Designing an antibody against a Rieske domain protein

The surface this antibody Fv covers is mostly loops, with short stretches of helix and strand, and it mixes charged side chains with aromatic rings and a methionine. It belongs to a Rieske domain-containing protein from Nitrososphaerota, and the sequence shown may be just one domain of that protein. All structures and binding outcomes here come from computation, not measurement.

Target: MLYPVCKIDDIKDNSMMLFKINHNGKILDIIIGKINQKLFACNNHCPHMGASLSKSELIPQDNRIICYLHDFEYDLFSGKLMKIPEQWQSQNQEWKKSGNLILYKVIESDDGRLSVDIH

Starting antibody: VH: QVQLVQSGAEVKKPGSSVKVSCKASGYTGPNNIINWVRQAPGQGLEWMGEINLNILNTYYNEKFKAKATITADKSTSTAYMELSSLRSEDTAVYYCARGLPGFGHSFGYWGQGTTVTVSS VL: DIQMTQSPSSLSASVGDRVTITCRASQDIYGHLNWYQQKPGKAPKLLIYYASTLQSGVPSRFSGSGSGTDFTFTISSLQPEDIATYFCQQAYSDVVTFGGGTKVEIK

Co-folded model of the target and the binder:
């Protein structure tokens, strides 16, 4: 299903916005942003422990987001975990476990309106 | 080395406001977040909210959202918390704090605290 | 919000005694539990983070353990300088919450 969210010009380069979307009676928190002029969309919940990624910083040089709580880094276009900080590398393997970002497709209309596709 | 230095003690009348500052130094990396924690006399600790000094995003504990306004001056690396419509129940020590690298809510660094006293 | 229930609220012990403080979270916090020491008139000091990891410079008589919802802080041999209030705190959710504190005194 396509959900309208904003216009592309509402999002500054190297920034993101949080949207709450009612999908089939459930509220999904989705971040939509630009990094180096490329659009991305992902679930707001960090795959590690569920921290809000909307509180996190982007790393434009690497096309990544660094989760504000534990500094785990994810690639914004593949969703893959790319880096765990040194402070976590010696920790229990179960507690270091992380999935990938849940990514969504962003669709731009001819007039610059953005919609997110959630199935 | 990370340091957090807070403004001095304040004595205020009910109904007034106060602005507490927290100057942060010794950190320049991502997720440059300052947290605010209050402690009423003889009471426990309450987290009030946080601000990222790099991007100026703020997040509040809902309990304090109507009372507190958290801001920052990026150029001076200083966080501020303004308390409005002061009441005697707002008498407390107000701390700023920063998390450890990789453990953002494990507060390894604290300011010295700012005592705010609200009395007539 | 995740509620943190800390017990006891106060205790008295002799120098050399083993002191145990417990903390229960209202839900699983996956080991994201911190312990702080606070002396009168001072800011809290982080002793233990991530349930059992000692902060740099903290004496080895302090330890933490636990998982899920149940956590324990231990002073293996109480010293006079350990007179303080101790707090647990969950670091799992976006909203930080603390336990009510345990005041530790010497008999």
């Amino acid at each position: 299903m396509l959900y309208p969210v904003c216009k592309i010009d509402d999002i500054k380069d190297n920034s993101m916005m949080l949207f709450k979307i009612n999908h089939n009676g459930k509220i999904l928190d989705i971040i939509i942003g630009k990094i180096n002029q490329k659009l991305f969309a992902c679930n707001n919940h960090c795959p590690h422990m569920g921290a809000s990624l909307s509180k996190s910083e982007l790393i434009p040089q690497d096309n990544r987001i660094i989760c504000y709580l534990h500094d785990f880094e994810y690639d914004l276009f593949s969703g893959k975990l790319m880096k765990i900080p040194e402070q976590w590398q010696s920790q229990n393997q179960e507690w270091k476990k992380s999935g990938n970002l849940i990514l969504y497709k962003v669709i731009e209309s001819d007039d610059g309106r953005l919609s997110v596709d959630i199935h | 080395q990370v340091q957090l230095v807070q403004s001095g003690a304040e004595v205020k009348k009910p109904g007034s406001s106060v602005k507490v500052s927290c100057k942060a130094s010794g950190y320049t990396g991502p997720n440059n977040i300052i947290n605010w924690v209050r402690q009423a006399p003889g009471q426990g600790l309450e987290w009030m909210g946080e601000i990222n000094l790099n991007i100026l995003n703020t997040y509040y504990n809902e309990k304090f959202k109507a009372k507190a306004t958290i801001t920052a001056d990026k150029s001076t690396s200083t966080a501020y918390m303004e308390l409005s419509s002061l009441r005697s129940e707002d008498t407390a020590v107000y701390y700023c704090a920063r998390g450890l690298p990789g453990f953002g809510h494990s507060f390894g660094y604290w300011g010295q605290g700012t005592t705010v006293t609200v009395s007539s | 919000d995740i509620q943190m229930t800390q017990s006891p609220s106060s205790l008295s012990a002799s120098v050399g005694d083993r002191v145990t403080i417990t903390c229960r979270a209202s839900q699983d916090i996956y080991g994201h539990l911190n312990w702080y020491q606070q002396k009168p008139g001072k800011a809290p000091k982080l002793l233990i983070y991530y349930a059992s990891t000692l902060q740099s410079g903290v004496p080895s008589r302090f330890s933490g353990s636990g998982s899920g919802t149940d956590f324990t802080f231990t002073i293996s041999s109480l010293q006079p300088e350990d007179i303080a209030t101790y707090f647990c705190q969950q670091a799992y959710s976006d909203v930080v919450t603390f336990g009510g504190g345990t005041k530790v005194e010497i008999k």

Numbering is sequential along each chain, and antibody residues are marked heavy or light. Each mutant is made from, and compared with, the current lead, meaning the best design so far.

Mutant 1. What follows from heavy Ile55→Leu in CDR-H2 together with heavy Pro101→Arg in CDR-H3? Prediction: computed binding goes up. Leucine packs against target Glu57, as isoleucine did. Proline only grazed target Asp71 and Gln87, whereas the long, positive arginine lies against both and forms a salt bridge with Asp71. That is the most visible change, but neither mutation can be credited alone. Both are carried forward.

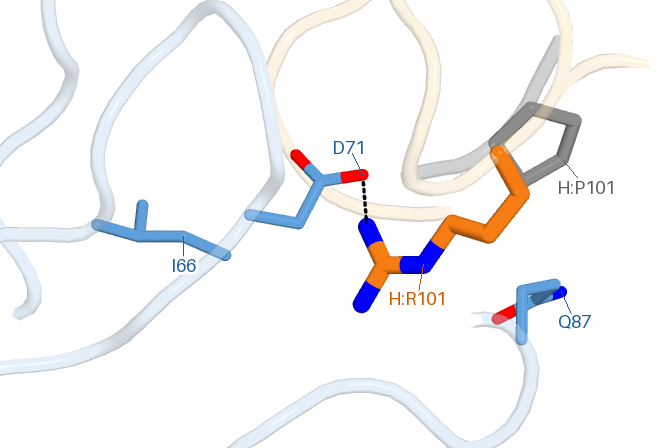
Heavy Pro101→Arg beside target Ile66, Asp71 and Gln87, with the old side chain gray, the new one orange and target residues blue. Dashes in these pictures mark polar contacts in a single prediction; the description keeps to bonds found in a majority of the models.

Mutant 2. How do light Tyr30→Met in CDR-L1 and light Asp94→Phe in CDR-L3 fare? Prediction: this is a far poorer predicted binder, and both are dropped. Methionine loses the tyrosine's packing on target Met49. Aspartate hydrogen-bonded to target Ser52 and Tyr68, which phenylalanine's nonpolar ring cannot do, and the ring scarcely reaches Tyr68. Heavy His105 also leaves Tyr68. A new hydrogen bond from light Thr53 to target Gln91 apparently cannot offset these losses.

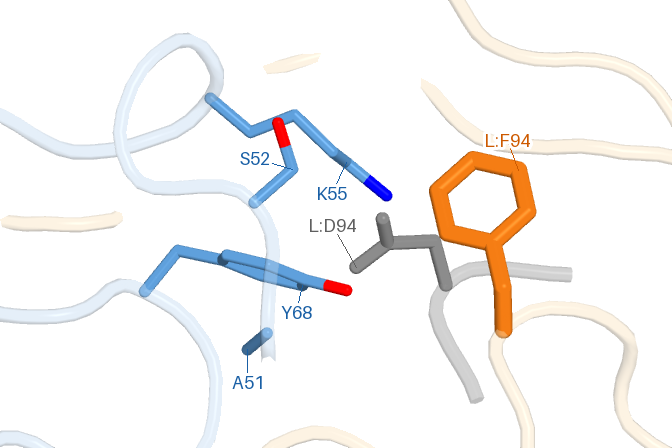
Light Asp94→Phe with target Ala51, Ser52, Lys55 and Tyr68.

Mutant 3. What does heavy Tyr59→His do in CDR-H2? Prediction: predicted binding is reduced, so tyrosine stays. Both rings pack on target Lys55, but the shorter histidine hydrogen-bonds to that lysine instead of the backbone of target Ser54. Light Thr53 gains a bond to target Gln91, while light Asp94 loses its bonds to target Ser52. The cost may therefore lie partly in disturbing a neighboring loop.

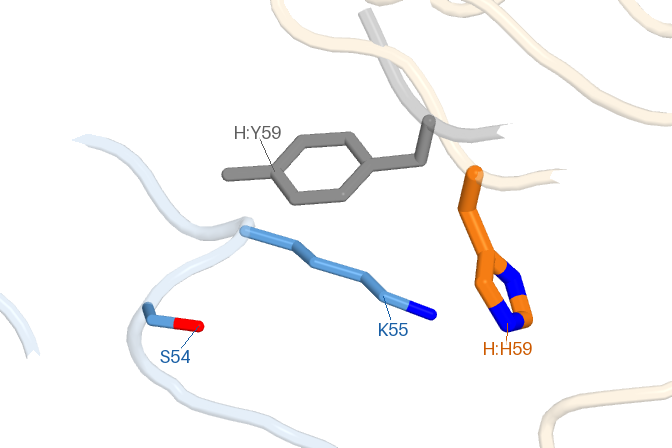
Heavy Tyr59→His with target Ser54 and Lys55.

Mutant 4. What happens with light Tyr30→Phe, which removes a hydroxyl from CDR-L1? Prediction: the mutant is less likely to bind, by the model, and is set aside. Tyrosine rested on target Met49, while phenylalanine hardly meets it. Methionine lost this contact too, which suggests that the ring and hydroxyl together help seat the side chain.

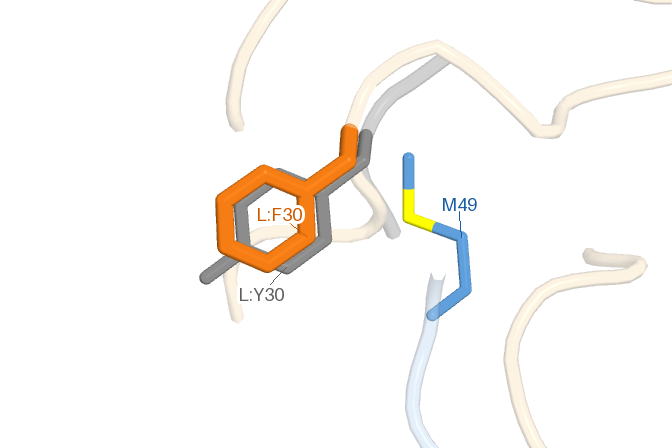
Light Tyr30→Phe with target Met49.

Mutant 5. What about light His32→Leu, also in CDR-L1? Prediction: this mutation is computed to be favorable and joins the lead. Histidine packed against target His70 and hydrogen-bonded to it. Leucine packs on target Met49 instead, and light Tyr30 gives up its own contact there. A nonpolar side chain plausibly suits the greasy methionine well enough to outweigh the lost hydrogen bond.

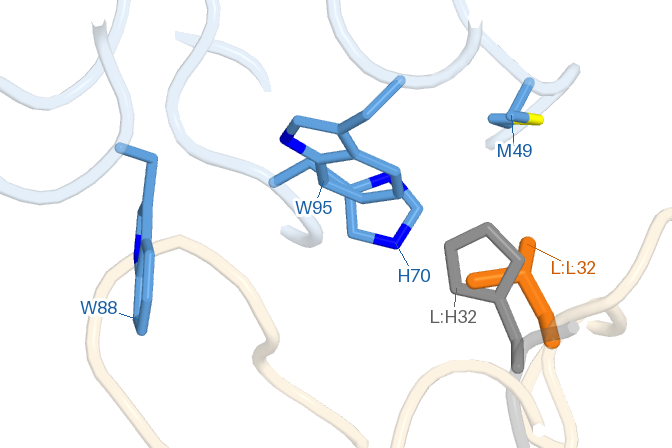
Light His32→Leu among target Met49, His70, Trp88 and Trp95.

Mutant 6. How does heavy Gly104→Leu in CDR-H3 fare? Prediction: computed binding goes down sharply, and glycine is retained. The backbone hydrogen bond to target Leu69 survives, and leucine adds packing on target Tyr68 and Leu69. However, heavy His105 loses Tyr68, and light Asp94 loses its bond to the backbone of target Ser52. The added bulk probably displaces neighbors where the two backbones come close.

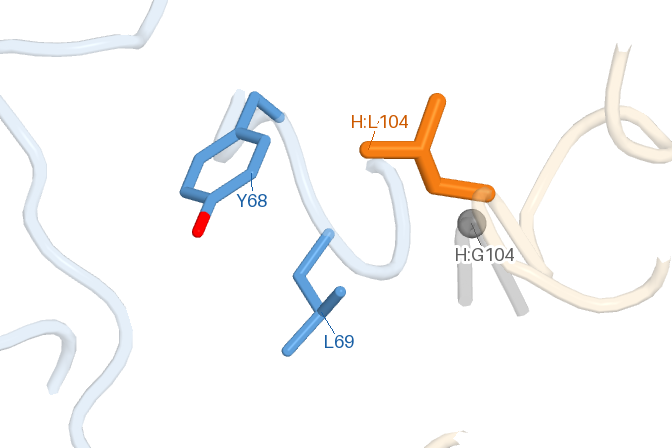
Heavy Gly104→Leu with target Tyr68 and Leu69.

Mutant 7. What comes of pairing heavy Asn52→Arg in CDR-H2 with light Tyr50→Phe in CDR-L2? Prediction: the pair makes a poorer predicted binder and is not kept. Asparagine hydrogen-bonded to target Glu57, while the longer arginine bonds to the backbone of target Lys55 and Ser56 and packs on Ser56. Phenylalanine keeps the tyrosine's contact with target Trp95 and adds Trp88. Heavy Asn31 also gains bonds to the target backbone. Losing the asparagine's bond may matter, but the two mutations cannot be separated.

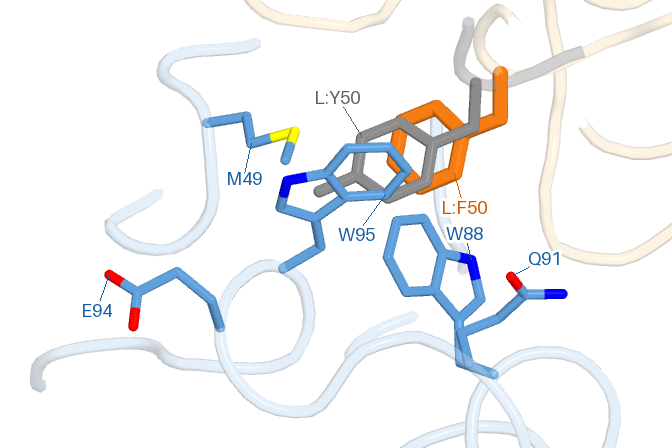
Light Tyr50→Phe near target Trp88, Gln91 and Trp95.

Mutant 8. What is the effect of heavy Asn31→Arg in CDR-H1 with heavy His105→Pro in CDR-H3? Prediction: predicted binding is greatly reduced, and the lead stands. The mutant cannot be placed on the target with confidence, so its contacts are unknown. In the lead, asparagine hydrogen-bonds to target Glu57, Cys67 and Asp71 and packs on Tyr68, while histidine lies against target Tyr68 and Leu69. Arginine may be too long for this niche, or proline may distort its loop.

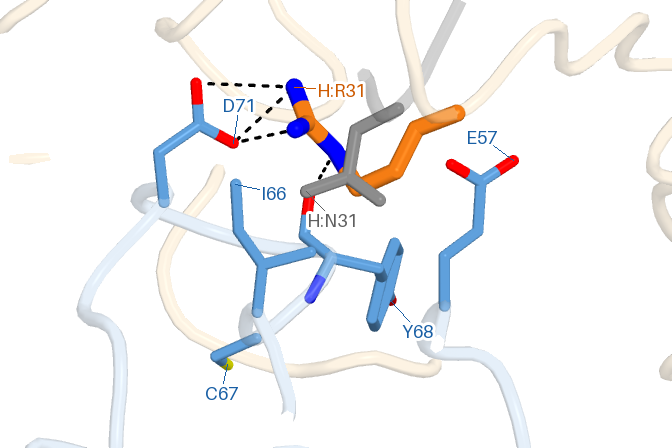
Heavy Asn31→Arg with target Glu57, Ile66, Cys67, Tyr68 and Asp71.

Mutant 9. How do heavy Asn54→Arg in CDR-H2 and heavy His105→Ala in CDR-H3 perform? Prediction: together they are computed to be unfavorable, so neither is adopted. Arginine turns the asparagine's hydrogen bond with target Glu57 into a salt bridge, and heavy Asn31 gains contact with the same residue. Alanine, though, loses target Tyr68 and only brushes Leu69, and heavy Arg101 leaves target Gln87. The lost packing may outweigh the new charge pair.

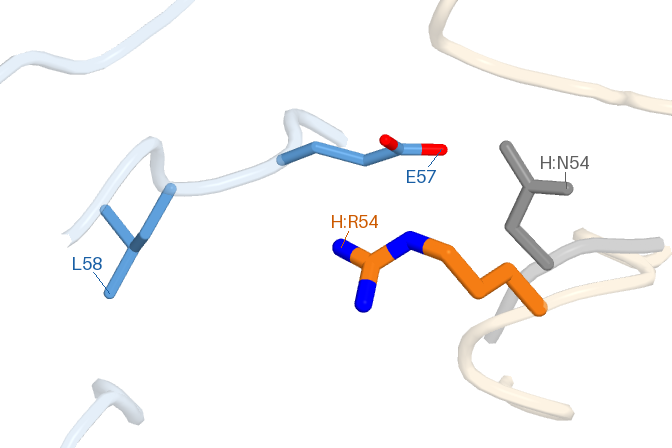
Heavy Asn54→Arg with target Glu57 and Leu58.

Mutant 10. What follows from heavy Glu50→Val in CDR-H2 plus light Tyr49→Trp in the framework? Prediction: computed binding goes down, and both are discarded. Glutamate formed a salt bridge with target Lys55, whereas the uncharged valine makes no lasting contact. Tryptophan reaches target Trp88, where tyrosine had no stable contact, and heavy Asn31 gains bonds to the target backbone. Leaving the lysine without its partner is a plausible cost, though it is not tested alone.

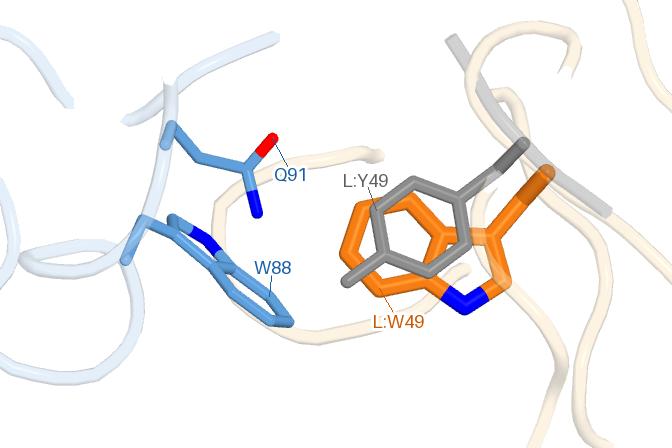
Light Tyr49→Trp with target Trp88 and Gln91.

Mutant 11. What happens when heavy Leu56→Gly in CDR-H2 accompanies the reversal heavy Arg101→Pro? Prediction: predicted binding is about unchanged, and the lead stays as it is. Neither residue at heavy position 56 holds a contact. Arginine in the current lead packs on target Gln87 without its earlier salt bridge, while proline bonds through its backbone to target Gln87 and Trp88. A positive charge here thus seems dispensable, at least alongside the glycine.

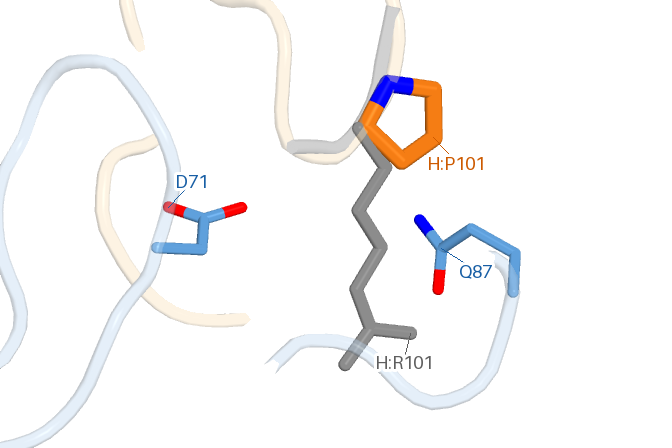
Heavy Arg101→Pro with target Asp71 and Gln87.

Mutant 12. What does light Tyr49→Phe do in the framework? Prediction: the mutant is about as likely to bind as the lead, by the model, and tyrosine remains. Neither ring touches the target consistently in this comparison, so the hydroxyl appears to matter little.

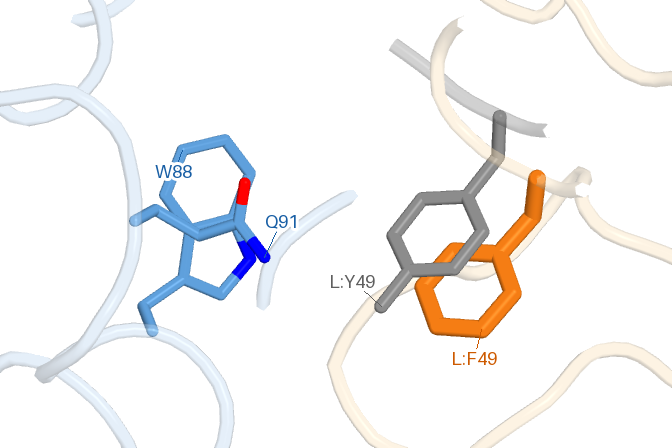
Light Tyr49→Phe with target Trp88 and Gln91.

Mutant 13. How does heavy Phe103→Tyr in CDR-H3 fare with light Tyr49→Arg? Prediction: the result is a poorer predicted binder, and it is not carried forward. Tyrosine keeps the phenylalanine's packing on target Trp88 and adds a backbone hydrogen bond to target Leu69. Light position 49 still has no lasting contact. Heavy Asn31 gains bonds to the target backbone, while heavy Arg101 loses target Gln87. These contacts do not clearly explain the decline.

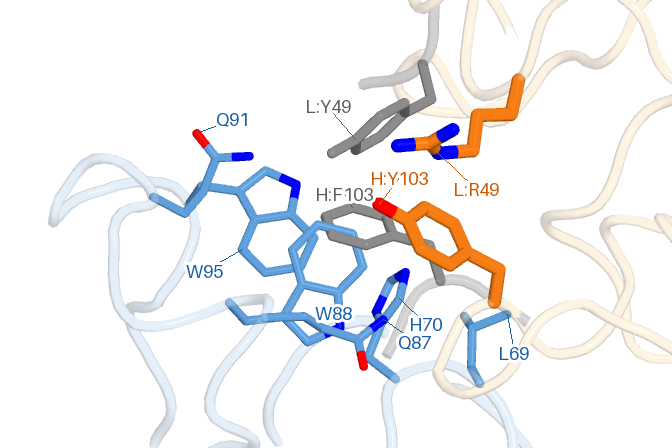
Heavy Phe103→Tyr and light Tyr49→Arg with target Leu69, His70, Gln87, Trp88, Gln91 and Trp95.

Mutant 14. What comes of heavy Asn57→Glu and heavy Thr58→Ser in CDR-H2? Prediction: predicted binding is improved, and both enter the lead. Asparagine grazed target Lys55, glutamate grazes target Ser54, and heavy position 58 holds no contact either way. Direct contacts do not account for the gain. A negative charge near the lysine might help, but no salt bridge from the new glutamate appears.

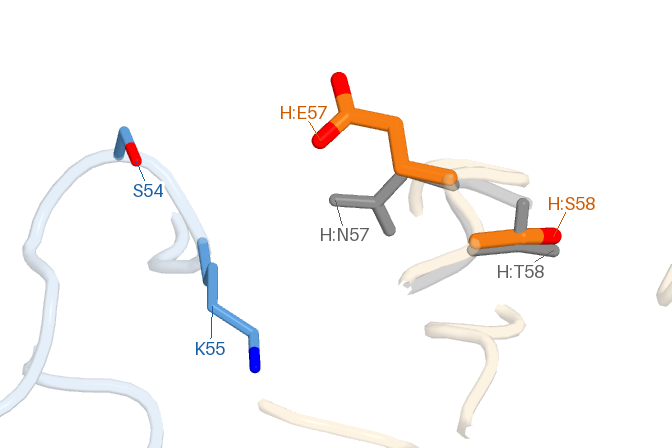
Heavy Asn57→Glu and Thr58→Ser with target Ser54 and Lys55.

The best design overall is mutant 14, carrying heavy Leu55, Glu57, Ser58 and Arg101 with light Leu32. It is a far better predicted binder than the starting antibody, and its interface is modelled with confidence.

Final antibody: VH: QVQLVQSGAEVKKPGSSVKVSCKASGYTGPNNIINWVRQAPGQGLEWMGEINLNLLESYYNEKFKAKATITADKSTSTAYMELSSLRSEDTAVYYCARGLRGFGHSFGYWGQGTTVTVSS VL: DIQMTQSPSSLSASVGDRVTITCRASQDIYGLLNWYQQKPGKAPKLLIYYASTLQSGVPSRFSGSGSGTDFTFTISSLQPEDIATYFCQQAYSDVVTFGGGTKVEIK

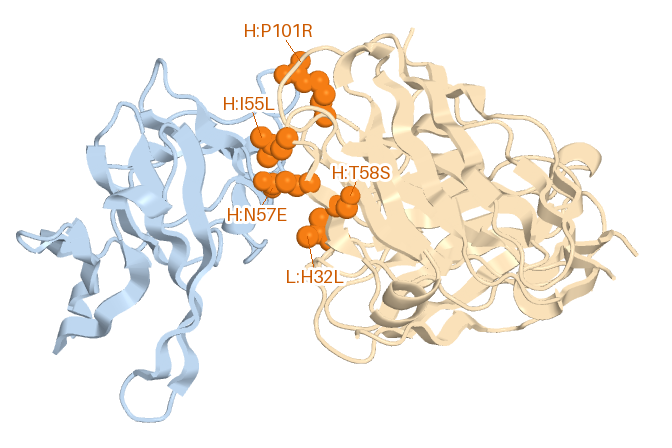
The whole final complex, with the target pale blue, the antibody pale orange and the side chains that differ from the start as orange spheres.

The predictions favor keeping a polar network on this target: heavy Asn31 against target Glu57, Cys67 and Asp71, heavy Asn52 and Asn54 against target Glu57, acidic heavy Glu50 against target Lys55, and light Asp94 against target Ser52 and Tyr68. They also favor rings for packing, with heavy His105 on target Tyr68 and Leu69, heavy Phe103 and light Tyr50 beside the target's tryptophans, and heavy Tyr59 on target Lys55. Most of these preferences rest on paired mutations or on modelled contacts alone.

Single mutations give the clearest guidance, favoring nonpolar leucine at light 32 beside target Met49, tyrosine at light 30 and heavy 59, and glycine at heavy 104. The predictions argue against adding bulk where CDR-H3 meets the target backbone, and against giving up established polar partners or ring packing for a new contact elsewhere.